# Substitutions in a minibinder against a Hyphomicrobiales heme-binding protein

The target was a heme-binding protein from Hyphomicrobiales, and the binder was a helical minibinder of 76 residues. All structures and binding effects were computed, not measured.

Target sequence: MSELTLDKAQKILTDTLADARTKGFKPMAVAVLDARGALVSFAAEDGSSAARWKVALGKAQGTIALGIGSRKIGTMAVERPHFIGALNHLVAEGIVPVAGGVLIKDAQGKIIGAVGVSGDTSDNDELMAVEAIKAAGFTADGG

Starting binder sequence: SMTAEQRLLAIVDKGLTPDVAREAYEFVKDHRAEFHPDAADIVSGIDALYAGLPKFSEKEVAFWLGVIRRRLRNLQ

Folding the sequences together gives this model.
Amino acid sequence: MSELTLDKAQKILTDTLADARTKGFKPMAVAVLDARGALVSFAAEDGSSAARWKVALGKAQGTIALGIGSRKIGTMAVERPHFIGALNHLVAEGIVPVAGGVLIKDAQGKIIGAVGVSGDTSDNDELMAVEAIKAAGFTADGG
Amino acid sequence: SMTAEQRLLAIVDKGLTPDVAREAYEFVKDHRAEFHPDAADIVSGIDALYAGLPKFSEKEVAFWLGVIRRRLRNLQ
Repeated sequence: MSELTLDKAQKILTDTLADARTKGFKPMAVAVLDARGALVSFAAEDGSSAARWKVALGKAQGTIALGIGSRKIGTMAVERPHFIGALNHLVAEGIVPVAGGVLIKDAQGKIIGAVGVSGDTSDNDELMAVEAIKAAGFTADGG
Repeated sequence: SMTAEQRLLAIVDKGLTPDVAREAYEFVKDHRAEFHPDAADIVSGIDALYAGLPKFSEKEVAFWLGVIRRRLRNLQ
């Protein structure tokens, strides 16, 4: 079913937050989902706003539901807004169309989960997720 | 016997084309009550894909069907 273990999800979570602290980014919320879109691990740093967890979760949920990183979802929303709007019928949780939702892929390119990050700029959110996924031994795809 | 979800997956596995989208819609229309509630978004997605066929490109249809196929496989 899922190839993303709790141990790996927790490592991704911990590394995301530690790296963000090293870089001095704003407080972050991080959600890690498995291939089914089920929440495996979550954390929000002290000082993150109440809305951050919803945005982080939404980035991950849209990413796993559509099978593409949220940066690409954002590009689609600009280029083909009628198409992305129609895709909401397929994604009941809604779509957050900005960077910071990143697919976790195994060595064969199979999607095994997604990470959603919110707290700093969308680019910095994405970078933290990408680096943590790679450090866990997986391929990252932010779109 | 196959579930409605398995039968729909078999249709989508034929290809990611507008013709397959039409076939998938006809199947969903005829078997709507047979789908598990966990597939509600997939059923809604087939309805919306069919409604959008006049305005979607072949690449957009293929992307949409690809999402449906992956989600159907994850229900198995």

The site on the target was largely nonpolar, formed by the helical residues Ile64, Ala65, Leu66, Phe83, Ala86, Leu87 and Leu90, together with His82 and His89. Adjoining loops supplied residues including Ile68, Val91, Ala92 and the charged Arg80 and Glu93. The starting binder faced this surface with helix 3, helix 4 and the loop between them.

## Helices 3 and 4 and their connecting loop

For the E60Y design, predicted affinity fell sharply relative to the starting binder. Glu60, in binder helix 4, had formed a salt bridge with target Arg80 and rested against Phe83. The new complex could not be modelled reliably, but loss of the charge pair was a plausible cause.

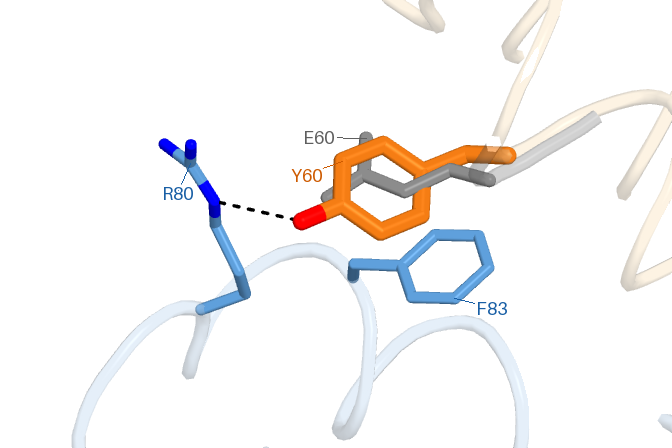
E60Y near target Arg80 and Phe83, with the old side chain in gray, the new one in orange and target residues in blue. The close-ups each come from a single predicted structure, whose polar contacts are dashed; the text goes by what most predictions agree on, which may be fewer bonds.

With D41N in helix 3, affinity was expected to hold steady. Binder Asp41 had contacted target Leu90 and Ala92 and hydrogen-bonded to the Ala92 backbone, but lay near the like charge of Glu93. Asn41 only grazed target His89, Leu90 and Ala92, so lost contact may have offset any relief of repulsion. The substitution was not kept.

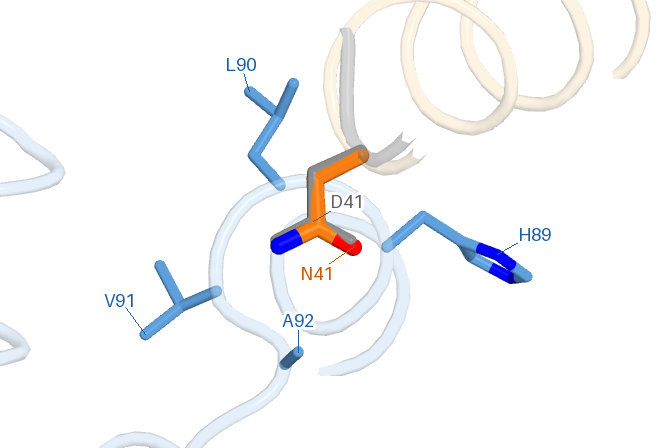
D41N beside target His89, Leu90, Val91 and Ala92.

The computed outcome of G45H + V67Y for target engagement was a large loss. Binder Gly45, in helix 3, had lightly touched target His89 and Leu90, while Val67, in helix 4, had sat against target Leu66 and Leu90. No dependable binding mode emerged. Either larger side chain might have crowded the interface, and their effects could not be separated.

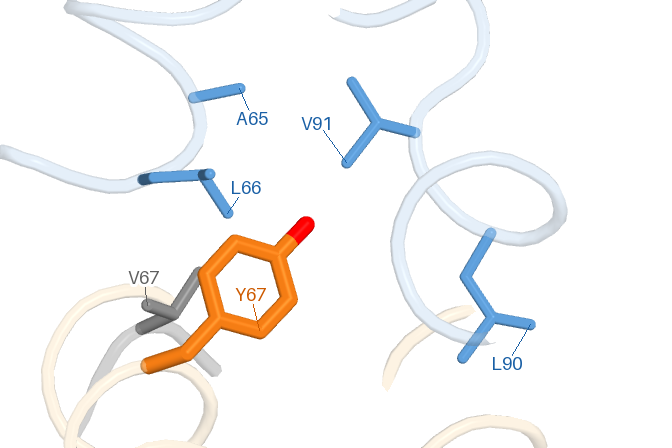
V67Y with target Ala65, Leu66, Leu90 and Val91.

In the F56I + N74V design, predicted recognition was poorer than in the starting binder. The binder's loop residue Phe56 had lain against target His82 and Phe83, whereas Asn74, in helix 4, had scarcely reached target Ala35. Loss of the aromatic contact was a possible cause, although the new placement was uncertain and neither substitution was isolated.

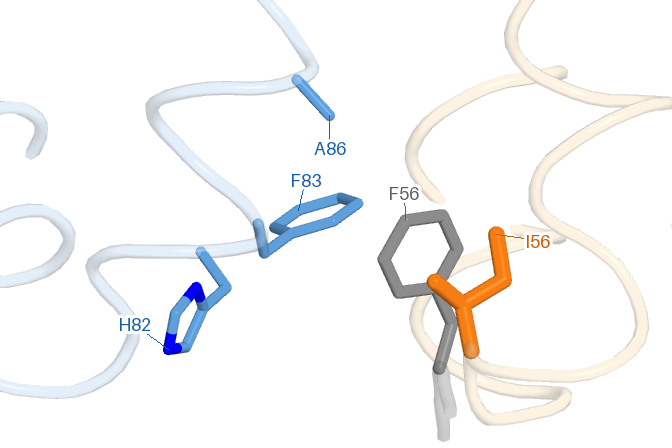
F56I near target His82, Phe83 and Ala86.

The R70V design, modelled with the target, seemed no different as a binder and was not retained. Arg70, in binder helix 4, had hydrogen-bonded to the backbone of target Ile64 and Ala65, while valine made no lasting contact. Binder Phe63 exchanged target Met76 for Leu66, and binder Asp41 and Trp64 lost their packing against Leu90. The arginine's hydrogen bonds apparently gave little net benefit.

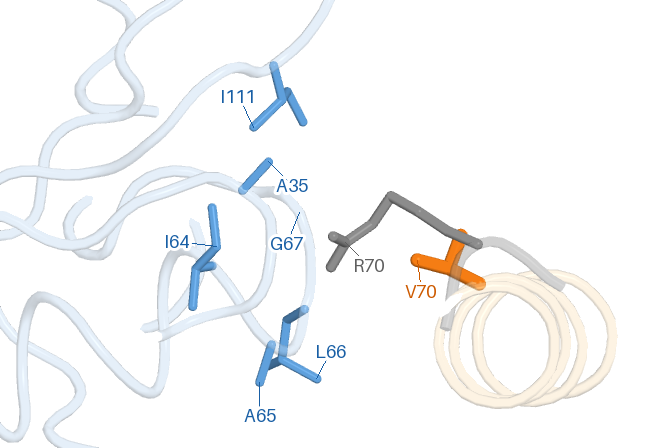
R70V with target residues including Ile64, Ala65, Leu66 and Gly67.

Predicted binding of the E60V design fell far short of the starting binder's. Valine could not reproduce the salt bridge from binder Glu60 to target Arg80, and the complex was poorly defined. A nonpolar side chain seemed an inadequate replacement despite the neighboring target Phe83.

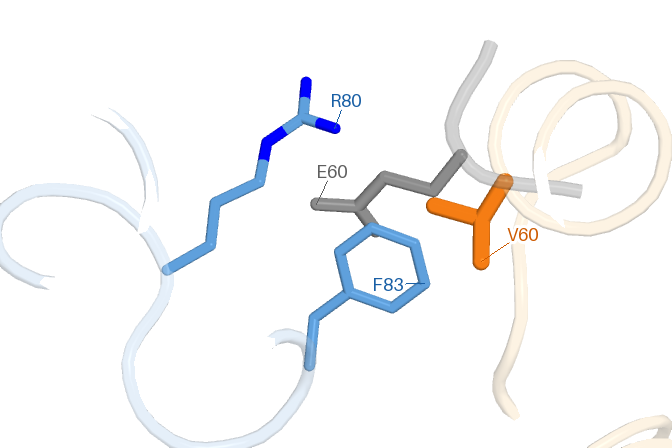
E60V beside target Arg80 and Phe83.

For the G45E design, computed affinity dropped below that of the starting binder. Binder Gly45 had only brushed target His89 and Leu90, and no reliable arrangement was found with glutamate. The space facing Leu90 may have been ill suited to a larger, polar side chain.

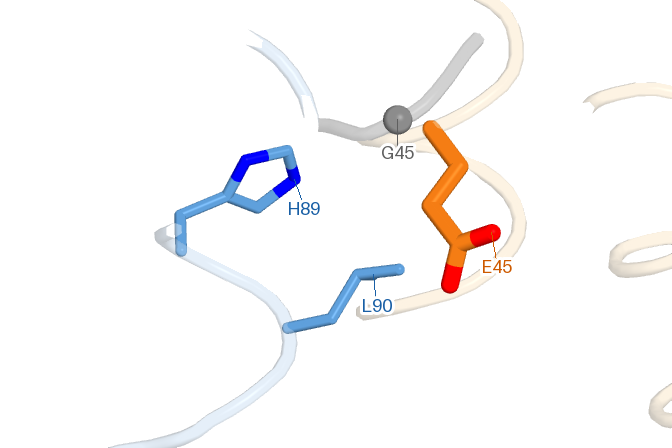
G45E facing target His89 and Leu90.

## Helix 4 and the nonpolar patch

When the binder carried V67L, its affinity was predicted to stay level, and valine was retained. Both side chains contacted target Leu66 and Leu90. Binder Arg71 gained packing against Leu90, while binder Asp41 lost its contact with Leu90 and its proximity to Glu93, and binder Phe63 left target Met76. The position appeared to accept a slightly larger aliphatic group without benefit.

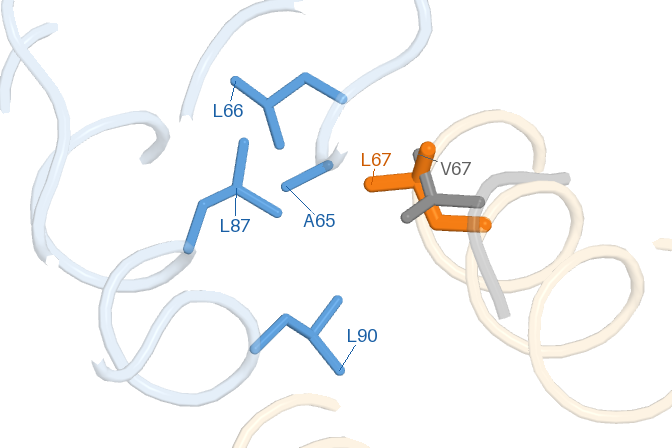
V67L among target Ala65, Leu66, Leu87 and Leu90.

The modelled result of W64L + R70F was much weaker engagement than in the starting binder. Trp64, in binder helix 4, had covered target Phe83, Ala86, Leu87 and Leu90, and binder Arg70 had bonded to the target backbone. The new design could not be placed with confidence. The earlier tolerance of R70V cast suspicion on leucine as too small for the patch, but a bulky Phe70 could also have interfered.

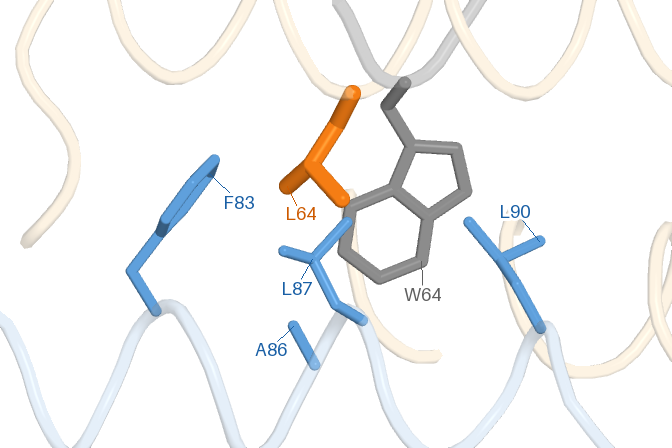
W64L opposite target Phe83, Ala86, Leu87 and Leu90.

In the E60P design, computed recognition was far poorer than in the starting binder. Proline removed the charge that had paired with target Arg80 and, lacking a backbone amide hydrogen, may also have disturbed binder helix 4. The modelled complex was too uncertain to confirm either effect.

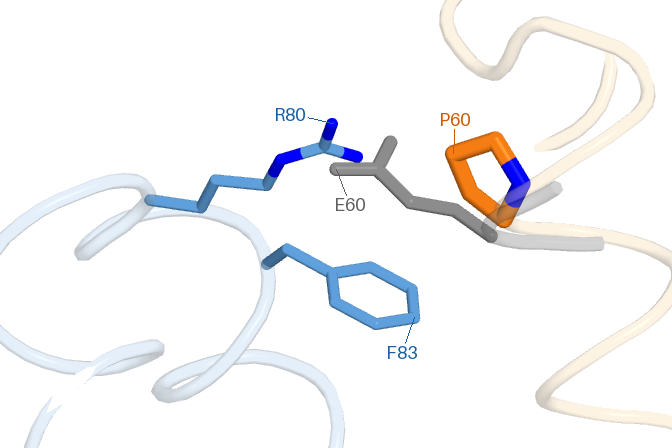
E60P near target Arg80 and Phe83.

In predicted binding, the W64F design greatly outperformed the starting binder and became the best design so far. Binder Phe64 kept tryptophan's contacts with target Phe83, Ala86, Leu87 and Leu90. In addition, binder Ala48 reached target Ala86, and binder Phe63 reached target Leu87. The smaller, wholly nonpolar ring may have filled the patch while letting both helices settle closer.

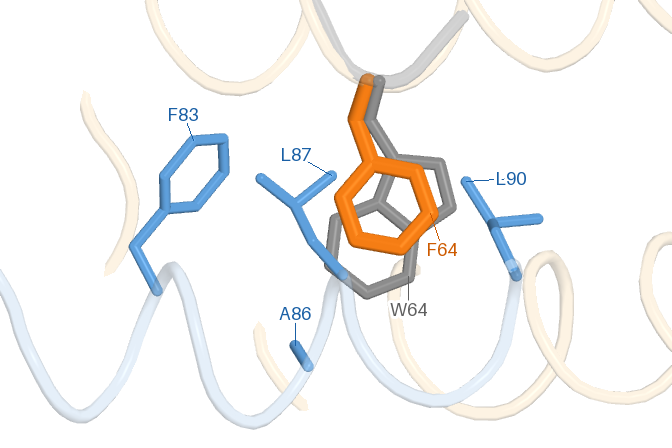
W64F with target Phe83, Ala86, Leu87 and Leu90.

For the F64H design, predicted affinity fell steeply relative to the best design so far. Binder Phe64 had faced only nonpolar target side chains, and histidine gave no trustworthy complex. Burying its polar ring there would probably have cost hydrogen bonds to water without replacing them.

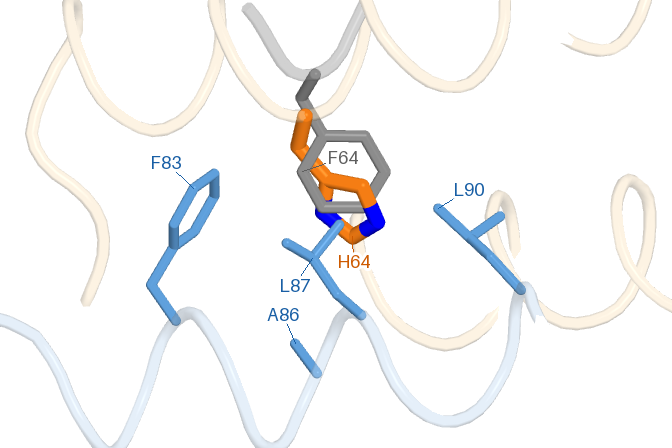
F64H facing target Phe83, Ala86, Leu87 and Leu90.

## The loop and the flanks of the patch

With F56L added to the W64F design, affinity was expected to fall. Binder Phe56 had spanned target His82, Phe83 and Ala86, but leucine reached only Phe83, and binder Phe64 lost its own contact with that residue. A broad aromatic ring in the loop seemed to support packing that a branched side chain could not.

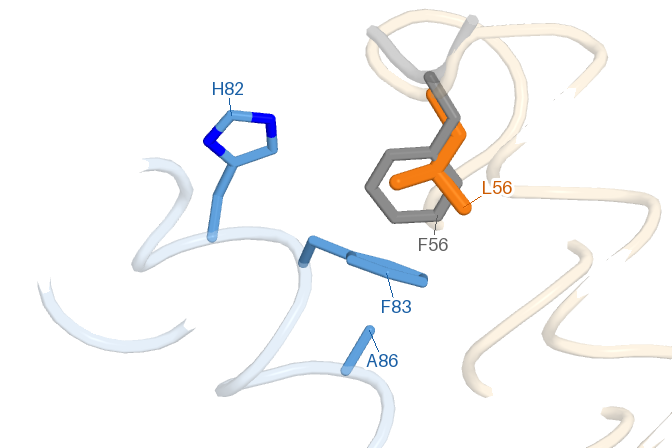
F56L beside target His82, Phe83 and Ala86.

The computed outcome of S44A was essentially no change in engagement, and serine was kept. Ser44, in binder helix 3, had hydrogen-bonded to target His89, which alanine merely skimmed. The bond apparently contributed little, perhaps because water could satisfy the same groups.

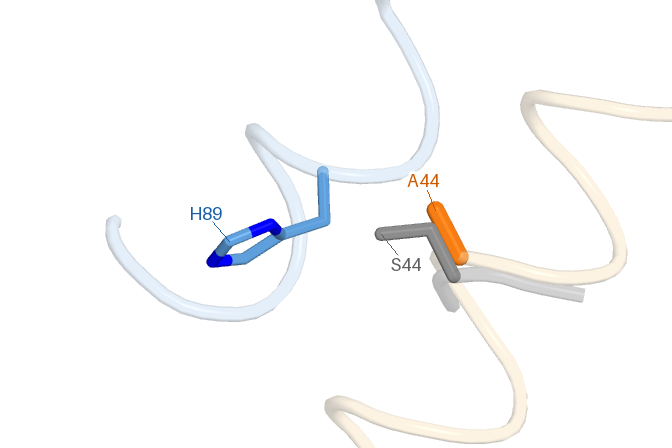
S44A next to target His89.

In the D41M + R70A design, predicted recognition roughly equalled that of the best design so far, and neither substitution was retained. Binder Met41 lay along target Leu90, Val91 and Ala92 but lacked aspartate's hydrogen bond to the Ala92 backbone. Binder Ala70 gave up the bonds to target Ile64 and Ala65, while binder Phe63 gained target Leu66. The changes may have cancelled, or each may have mattered little.

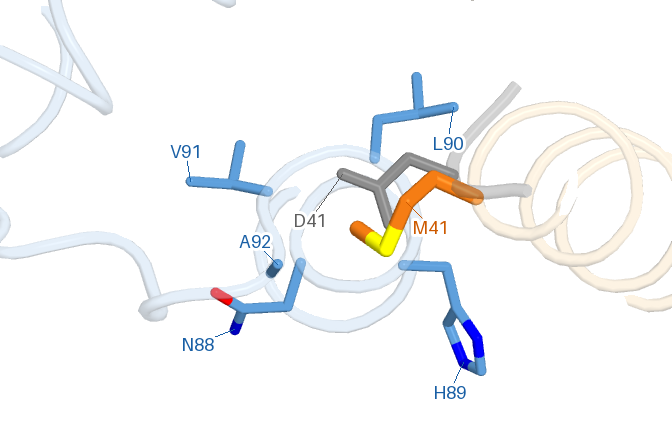
D41M with target Asn88, His89, Leu90, Val91 and Ala92.

The V12I + I68T design, modelled in complex, seemed a stronger binder than the best design so far, and both substitutions were carried forward with W64F. Binder position 12, in helix 1, had no persistent target contact before or after. In helix 4, Ile68 had pressed against target Leu90, which Thr68 hardly touched. These contacts did not explain the gain, and neither substitution could be credited alone.

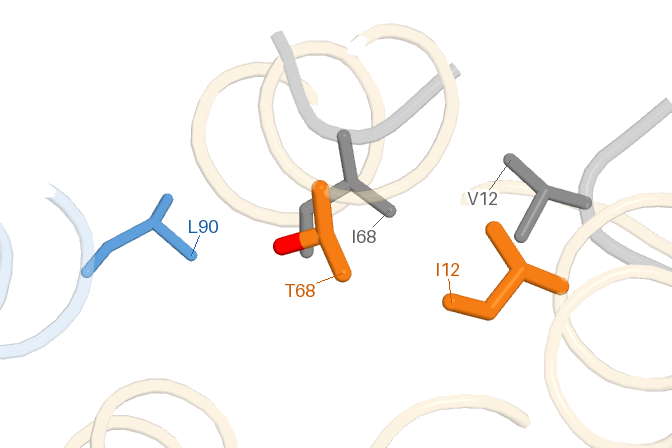
I68T and V12I, shown with target Leu90.

Predicted binding of the E60D design paralleled that of the best design so far, so glutamate stayed. Binder Asp60 kept the salt bridge to target Arg80 and lay against Arg80 and Phe83, although the backbone hydrogen bond between binder Lys55 and Arg80 was lost. Set beside the tyrosine, valine and proline results, this suggested that negative charge mattered more than side-chain length.

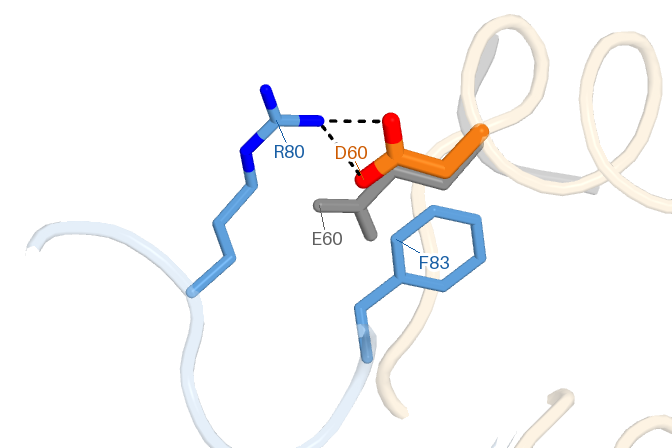
E60D with target Arg80 and Phe83.

For the D41S design, predicted affinity rose over the best design so far, and the substitution was kept. Binder Asp41 had contacted target Leu90 and Ala92 close to Glu93. Ser41 retained the Ala92 contact, shed the like charge and hydrogen-bonded to the Leu90 backbone. Binder Thr68 also settled against Leu90, while binder Phe63 left target Ile68. Since the earlier designs with uncharged asparagine or methionine had brought no gain, serine's small size and hydrogen bond probably mattered beyond charge removal.

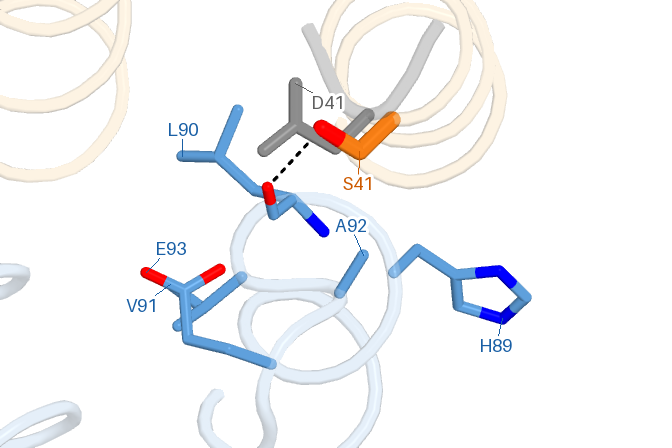
D41S near target His89, Leu90, Val91, Ala92 and Glu93.

## The whole interface

The best design overall carried V12I + D41S + W64F + I68T. It was predicted to bind far better than the starting binder, and its interface was modelled with confidence.

Final binder sequence: SMTAEQRLLAIIDKGLTPDVAREAYEFVKDHRAEFHPDAASIVSGIDALYAGLPKFSEKEVAFFLGVTRRRLRNLQ

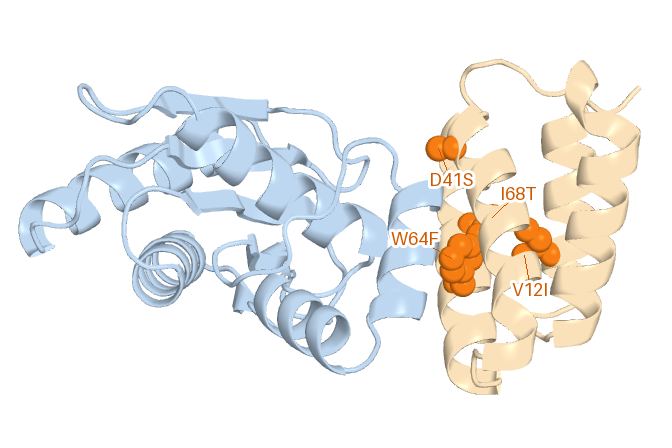
The final complex, with the target in pale blue, the binder in pale orange and side chains that differ from the start as orange spheres.

The predictions favored an aromatic core over target Phe83, Ala86, Leu87 and Leu90. Phenylalanine was the preferred residue among those tried at binder positions 64 and 56, with further packing from binder Ala48, Phe63 and either valine or leucine at 67. Beside this core, they favored an acidic residue at binder position 60 to pair with target Arg80, and serine at 41 to bond with the target backbone at Leu90. Binder Ile12 and Thr68 were supported only as a pair, and the hydrogen bonds of binder Ser44 and Arg70 appeared dispensable.

The predictions argued against removing the charge at binder position 60, placing histidine at 64, replacing the ring at 56 with an aliphatic group, or putting a large polar side chain at 45. Leucine at 64 and tyrosine at 67 also warranted caution, although each was tested only alongside another substitution.